Designing a minibinder against inositol-1-monophosphatase

The starting design is a helical minibinder of 76 residues that rests its second and third helices against inositol-1-monophosphatase from the PVC group. All structures and binding effects described here are computed, and none has been measured.

Target sequence: MTASLPDEVVLRDFLDCACSAVRAAGRHAQSQAHRRDEILEEHAHDVKLVLDRESQLQAERIIRSRFPDHFILGEETLQQAPHSGDRPTWIIDPIDGTLNFLHGLPLWCSSVAVAVGETVVAGAVYVPPLEELYAAHIHGPATLNGSPIHPSTTDSLNRALALTGLSKHVNRNDDRPFTLLKALALNTRKVRIMGAAALDICHVACGRADAYVESSIYLWDVAAAGLIARRAGAKTTTVHQYDRLRCFYICANSHIHDELLSLIRPYVEFT

Starting design: GKERLRREALEILKRIREAAREVGLEEDDNFELIEYAVERVQEVNFDEELRLYFKLLKHMVKHFEEEIERRRRRLR

Predicted structure:
Amino acid sequence: MTASLPDEVVLRDFLDCACSAVRAAGRHAQSQAHRRDEILEEHAHDVKLVLDRESQLQAERIIRSRFPDHFILGEETLQQAPHSGDRPTWIIDPIDGTLNFLHGLPLWCSSVAVAVGETVVAGAVYVPPLEELYAAHIHGPATLNGSPIHPSTTDSLNRALALTGLSKHVNRNDDRPFTLLKALALNTRKVRIMGAAALDICHVACGRADAYVESSIYLWDVAAAGLIARRAGAKTTTVHQYDRLRCFYICANSHIHDELLSLIRPYVEFT
Amino acid sequence: GKERLRREALEILKRIREAAREVGLEEDDNFELIEYAVERVQEVNFDEELRLYFKLLKHMVKHFEEEIERRRRRLR
Repeated sequence: MTASLPDEVVLRDFLDCACSAVRAAGRHAQSQAHRRDEILEEHAHDVKLVLDRESQLQAERIIRSRFPDHFILGEETLQQAPHSGDRPTWIIDPIDGTLNFLHGLPLWCSSVAVAVGETVVAGAVYVPPLEELYAAHIHGPATLNGSPIHPSTTDSLNRALALTGLSKHVNRNDDRPFTLLKALALNTRKVRIMGAAALDICHVACGRADAYVESSIYLWDVAAAGLIARRAGAKTTTVHQYDRLRCFYICANSHIHDELLSLIRPYVEFT
Repeated sequence: GKERLRREALEILKRIREAAREVGLEEDDNFELIEYAVERVQEVNFDEELRLYFKLLKHMVKHFEEEIERRRRRLR
């Protein structure tokens, strides 16, 4: 049996905290953006910005002040081991689209979700360059800046605007990411790779885009935005789970979701 | 080692709190972030994690002191 879901009062409290935490993280990164090139740690395939860690801490302090015994999981400076039981776990991505942020492109956001067991029960995504706050809890509507949102009504995949990404671990002996991209390009109106997963999913949620496909995406990228998209009326599917944190994910309006899934399913068999 | 960094973090907080109070920044999010970082330096047990929080603390204090000085000039 899954753990009991929180009642409405608790869900609103969680969502209020998620909104406060995600605004704190996003506002910190935005207000300190003149420091975007301050490097804290540098690795062969990864760069950790000082602002990634500072924005993470801004979200953490708000969550811990409200819920000192809850767990925190995220991309930056957190334990990766979730707990068993019914104690909530907060999932933070302080800057989704870090490379875009580093280069000054306004395509990035902050993301905070809270899960009970394996169920995300509330989440918020804050997009400082656009001053947009997406929010939902599991029993309420999805909103953008307080107004209800809905996905697009595009009802044929060949008329869809599809958002996607390309893994940084492309290798010459595995053509599947490229053949998937080709399949998307041949079967939709247009494909975009914009570099911020949670933001892309929120664009599907609010109807700016029709679909999102990502062959390799992490929990902290999809937890908040995925809930928001579902509460807006989109469909999400974890097409394949590679490990506890990483999966092949799609999100689309309800009209084209199944057509999209049929298109991409052959590419999963080879991962 | 750790006890020296913990003591130094507490001294930094004492100084920054007084300076923030003088210019009306005690409720500023950046001051609250400094408080949180100092708390983490006190609570963590692993040397590398403690040093990371201390490094972040010094970064944040440097930038916050610039804001404090800017506020002092406006109050004059």

On binder helix 2, D29 and E32 form salt bridges with target R61, and L33 lies against target L57 and Q58. Binder Y36 contacts target L57, E60, R61 and R64, while binder R40 sits near the like charge of target R64.

On helix 3, binder L52, K55 and L56 gather around target L40, with L56 also reaching target R53. Binder Y53, H59 and M60 meet target L57, V50 and E54, respectively, and binder H63 hydrogen-bonds to target R35 and E38. Every substitution is made in the binder, and each variant is built on and compared with the running best, initially this design.

Problem 1. What does Y36E, on helix 2, do to predicted affinity?

Solution. Predicted affinity is far lower, so Y36 stays. The tyrosine lies against target L57, E60, R61 and R64 and hydrogen-bonds to E60 and R64. With glutamate, the binder cannot be placed reliably on the target. An acid might seem suited to the arginines, but it gives up the broad ring and would bring negative charge near target E60.

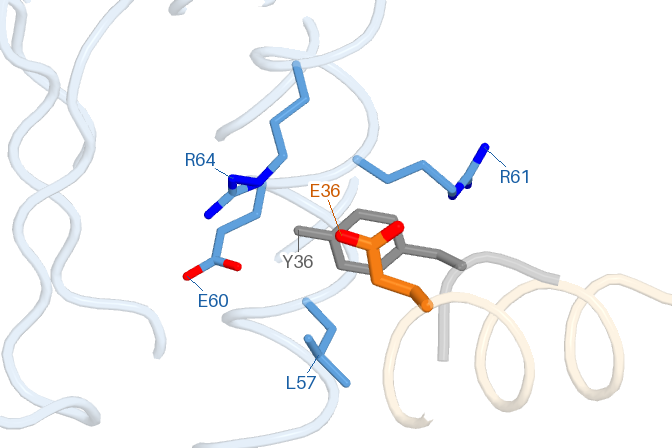
Y36E is shown with target L57, E60, R61 and R64, with the old side chain in gray, the new one in orange and target residues in blue. Here and below, any dashes link polar atoms that lie close in one sampled model; a bond that most other predictions lack is treated as absent in the text.

Problem 2. How does H59R, on helix 3, compare with the starting design?

Solution. It outperforms the start in silico and becomes the running best. Arginine keeps the histidine's contact with target V50 and adds a salt bridge to E38, in a target loop. Its length and positive charge probably explain the gain, which comes even though binder L56 loses contact with target L40.

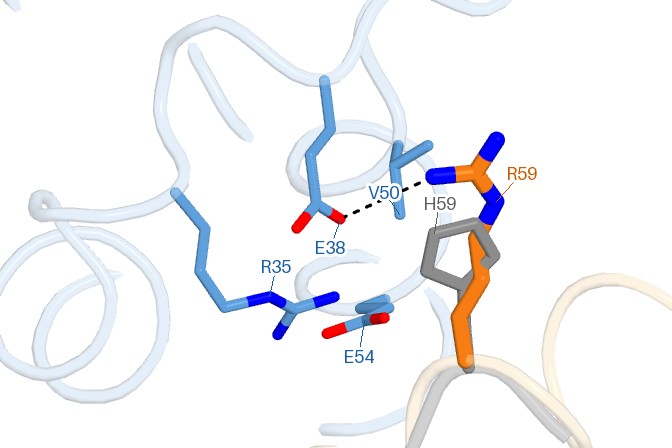
H59R is shown with target R35, E38, V50 and E54.

Problem 3. What happens with Y36I, which puts a branched hydrophobic side chain on helix 2?

Solution. The substitution is predicted to be strongly deleterious and is dropped. As with glutamate, no dependable bound arrangement emerges. Hydrophobic character alone appears insufficient here, since isoleucine lacks both the tyrosine's reach and its ability to hydrogen-bond with target E60 and R64.

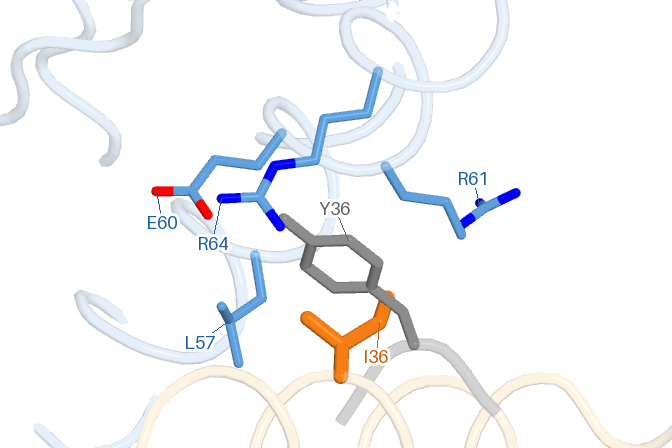
Y36I is shown beside target L57, E60, R61 and R64.

Problem 4. E32L removes a negative charge from helix 2. How does the variant fare?

Solution. Predicted affinity is higher, and E32L joins H59R in the running best. The salt bridge from this position to target R61 disappears, but leucine still rests against that arginine, and binder D29 gains a backbone hydrogen bond to target Q58. Leucine may suit the nonpolar stem of target R61, whose charge still has a partner in binder D29.

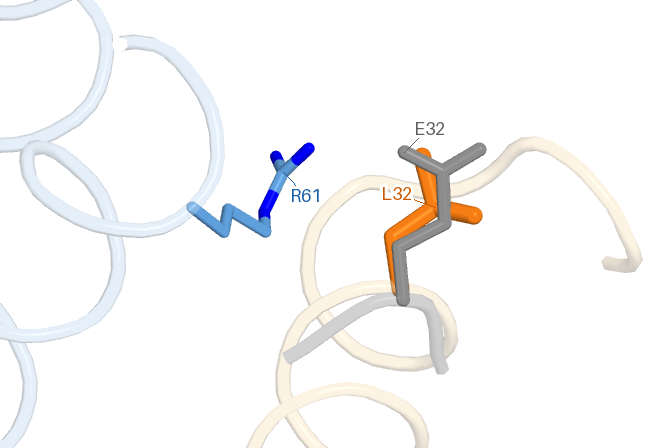
E32L is shown next to target R61.

Problem 5. What is the effect of N45K, in a binder loop?

Solution. It is predicted to be neutral and is not carried forward. Neither asparagine nor lysine makes lasting contact with the target, so the added charge presumably has nothing to act on.

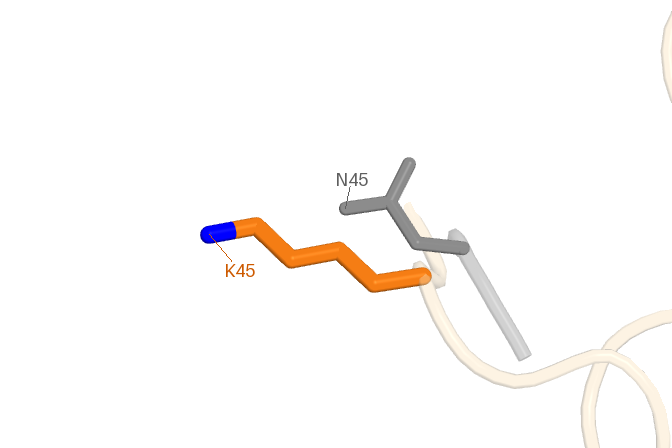
N45K is shown with no target residue near enough to be drawn.

Problem 6. How do D29P on helix 2 and M60Y on helix 3 perform together?

Solution. The pair underperforms by a wide margin in silico and is discarded. Proline retains the backbone hydrogen bond to target Q58 but loses the aspartate's salt bridge to target R61. Tyrosine keeps the methionine's contact with target E54 and adds target H28. The lost charge, proline's rigid backbone or the bulk of the ring could each be responsible, and this variant cannot separate them.

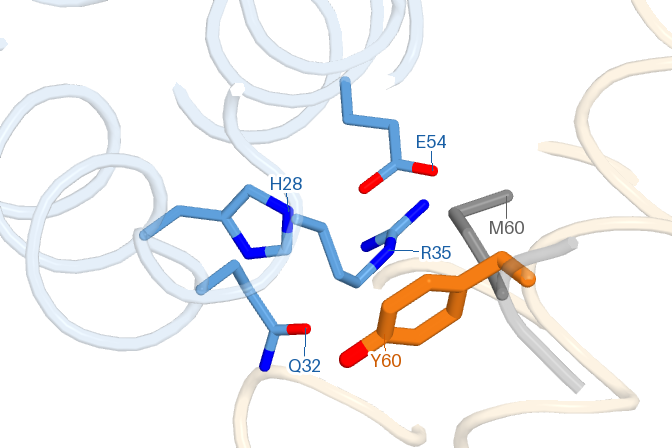
M60Y is shown with target H28, Q32, R35 and E54.

Problem 7. What follows from combining N30T and L33S, both on helix 2?

Solution. Predicted affinity is much lower, and neither is kept. Binder N30 hydrogen-bonds to target H28, whereas threonine only grazes target H28 and Q58. Serine trades the leucine's packing against target L57 and Q58 for a hydrogen bond to Q58, and binder L56 picks up contact with target L57. These new contacts apparently fail to repay the losses, though the share of each substitution is unknown.

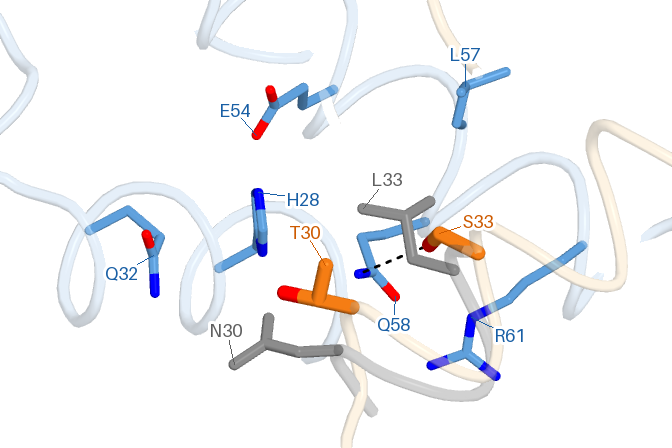
N30T and L33S are shown among target H28, Q32, E54, L57, Q58 and R61.

Problem 8. How does a variant with L32Y on helix 2 and H63T on helix 3 compare?

Solution. It underperforms the running best in silico and is set aside. Tyrosine lies against target R61 as leucine does. Threonine loses the histidine's hydrogen bonds to target R35 and E38 and only brushes target Q32 and R35. That loss is the likelier cause, but a cost from L32Y cannot be excluded.

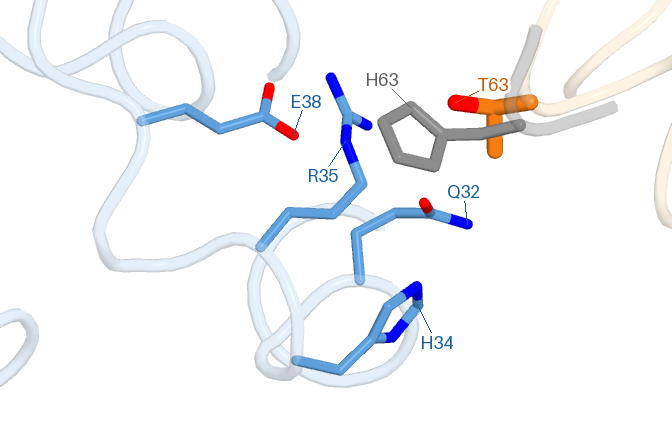
H63T is shown with target Q32, H34, R35 and E38.

Problem 9. What do D29Y on helix 2 and R59L on helix 3 do in combination?

Solution. Together they are predicted to be highly deleterious, so the running best stands. Tyrosine preserves the backbone hydrogen bond to target Q58, and leucine preserves the contact with target V50. However, the salt bridges to target R61 and E38 both vanish. This suggests that charge pairing matters, without showing how much each site contributes.

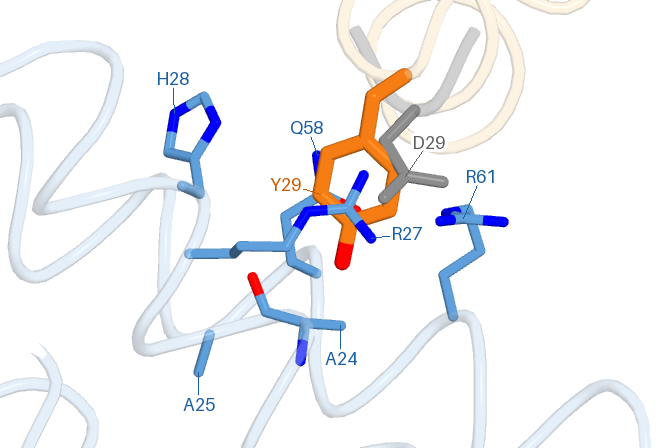
D29Y is shown with target A24, A25, R27, H28, Q58 and R61.

Problem 10. What is the outcome of M60L with H63S, both on helix 3?

Solution. Predicted affinity is lower, and the pair is rejected. Leucine meets target E54 as methionine does. Serine finds a hydrogen bond to target Q32 but gives up the histidine's hold on target R35 and E38. Like threonine, it may be too short to span this loop, although neither replacement is tested alone.

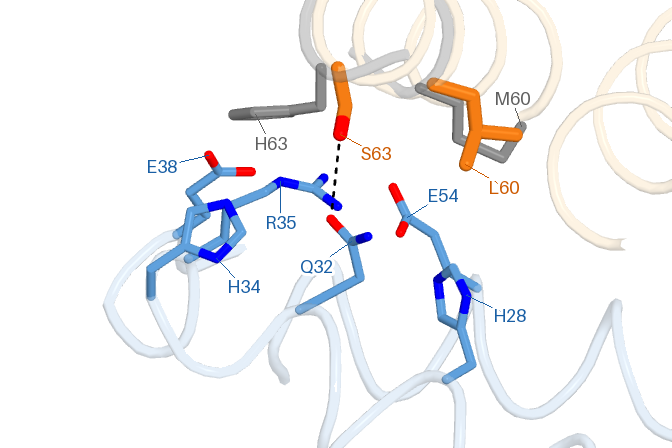
M60L and H63S are shown with target H28, Q32, H34, R35, E38 and E54.

Problem 11. How does the design respond to F46Y in a loop and L52Y on helix 3?

Solution. The combination is predicted to be deleterious and is not kept. Binder F46 has a marginal contact with target Q79, and its replacement has no stable partner. Binder L52 only skims target L40 and R53 in the running best, whereas tyrosine there hydrogen-bonds to target R53 and lies against it and target L78. The contacts look richer overall and do not explain the decline.

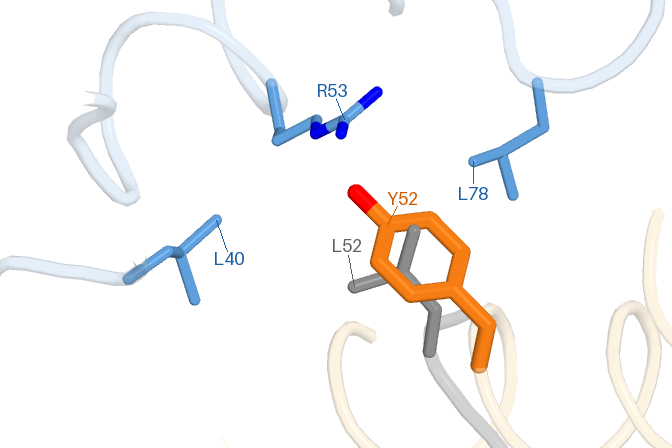
L52Y is shown with target L40, R53 and L78.

Problem 12. What happens when helix 2 carries both D29Q and L33V?

Solution. Predicted affinity is about the same, and the running best is retained. Glutamine loses the salt bridge to target R61 but keeps the backbone hydrogen bond to target Q58. It also packs against target A24 and Q58 and hydrogen-bonds to the A24 backbone. Valine maintains contact with target L57 and Q58 and adds R61. The salt bridge from binder D29 thus seems replaceable when other contacts compensate.

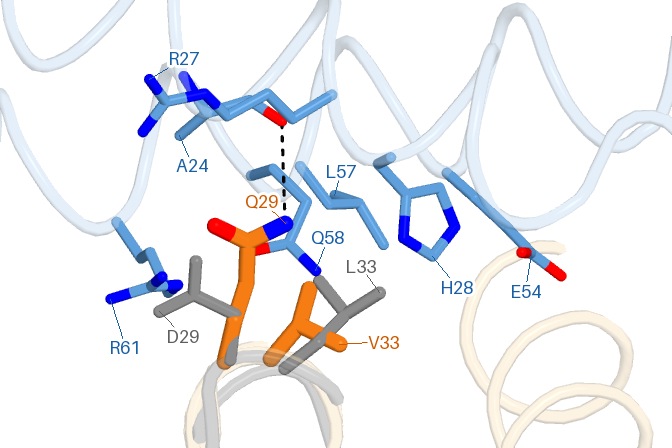
D29Q and L33V are shown with target A24, R27, H28, E54, L57, Q58 and R61.

Problem 13. How does H63Y, an exchange of rings on helix 3, fare?

Solution. It is level with the running best in silico, and H63 stays. Tyrosine still leans on target R35 and hydrogen-bonds to target E38, although the hydrogen bond to R35 is gone. Set beside the threonine and serine variants, this suggests that the site suits a polar ring long enough to reach both residues.

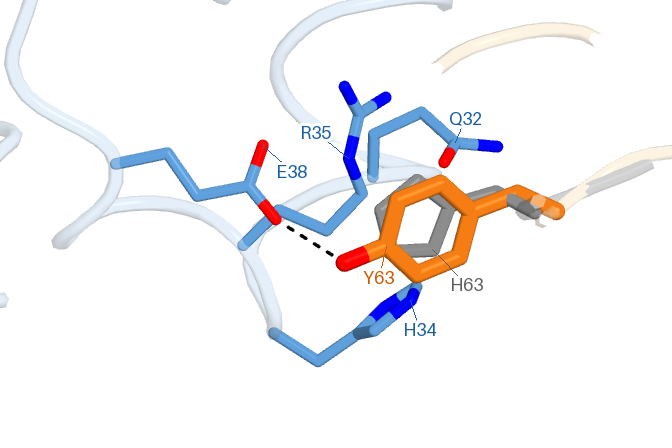
H63Y is shown beside target Q32, H34, R35 and E38.

Problem 14. What does E49L, early in helix 3, do?

Solution. Predicted affinity is far lower, and the variant is dropped. Binder E49 has no persistent target contact, yet with leucine there is no reliable model of the complex. The contacts offer no explanation. One possibility is that an exposed position tolerates a charged side chain much better than a greasy one.

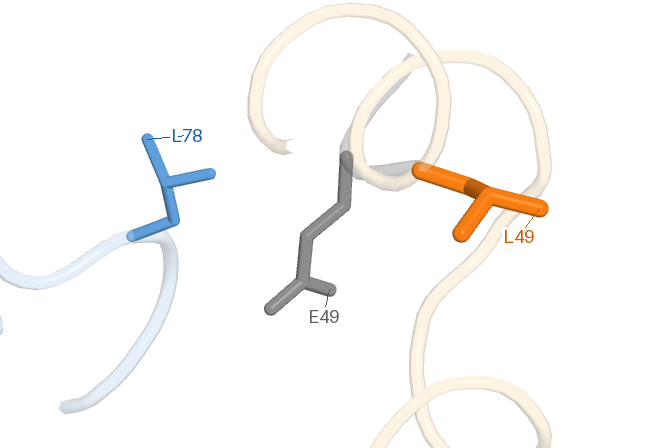
E49L is shown near target L78, with the variant laid onto the earlier design's pose.

Problem 15. What results from A37I on helix 2 together with E49K on helix 3?

Solution. The pair is predicted to be beneficial, and both enter the running best. Neither original residue has a consistent target contact. Isoleucine now reaches target L57, while lysine lies along target E75 and forms a salt bridge with target E76. Binder M60 also gains contact with target H28. Added hydrophobic packing and a charge suited to the acidic loop are both plausible causes, and neither can be credited alone.

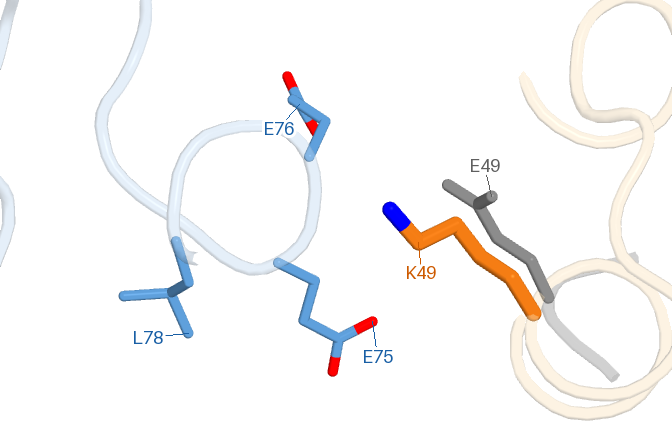
E49K is shown with target E75, E76 and L78.

Problem 16. How does M60S, which shortens a side chain on helix 3, compare?

Solution. The substitution is predicted to be neutral, so M60 remains. Methionine rests against target H28 and E54, whereas serine hydrogen-bonds to E54. The polar contact may offset the lost packing, which implies that bulk is not essential here.

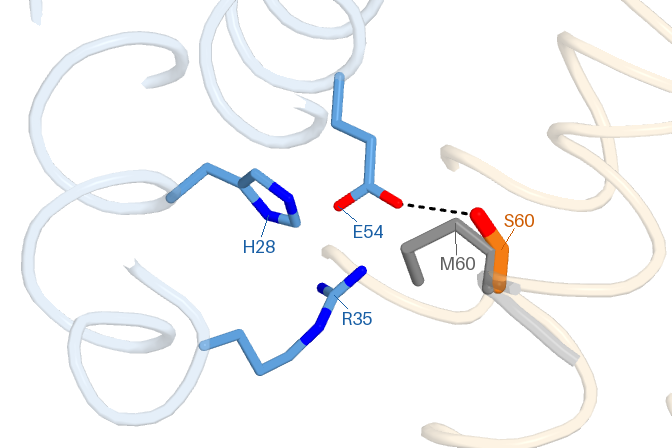
M60S is shown with target H28, R35 and E54.

The best design overall carries E32L, A37I, E49K and H59R. Its predicted affinity is far higher than that of the start, and its interface is modelled with confidence.

Final design: GKERLRREALEILKRIREAAREVGLEEDDNFLLIEYIVERVQEVNFDEKLRLYFKLLKRMVKHFEEEIERRRRRLR

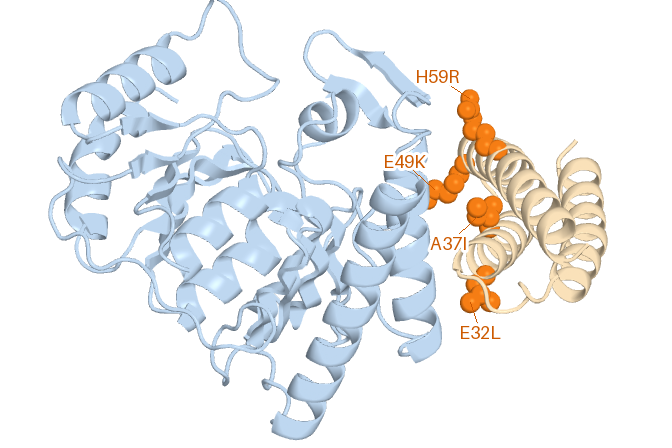
The whole final complex is shown with the target in pale blue, the binder in pale orange and the side chains changed by E32L, A37I, E49K and H59R as orange spheres.

On binder helix 2, the predictions favor tyrosine at position 36, where it combines packing with hydrogen bonds to target E60 and R64. Around it they favor nonpolar side chains over target L57, Q58 and R61. Leucine at binder position 32 has direct support, while leucine or valine at 33 and isoleucine at 37 rest on paired substitutions. Polar residues at binder positions 29 and 30 complete this patch by engaging target H28, Q58 and R61.

On helix 3, the predictions favor positive charges facing the target's loop glutamates: arginine at binder position 59 for target E38 and, in company with A37I, lysine at 49 for target E76. Binder position 63 suits histidine or tyrosine against target R35 and E38, and position 60 accepts methionine or serine.

The predictions argue against glutamate or isoleucine at binder position 36 and leucine at 49. With less certainty about the individual causes, they also disfavor short side chains at 63, proline or tyrosine at 29, leucine at 59, and the pairs N30T with L33S and F46Y with L52Y.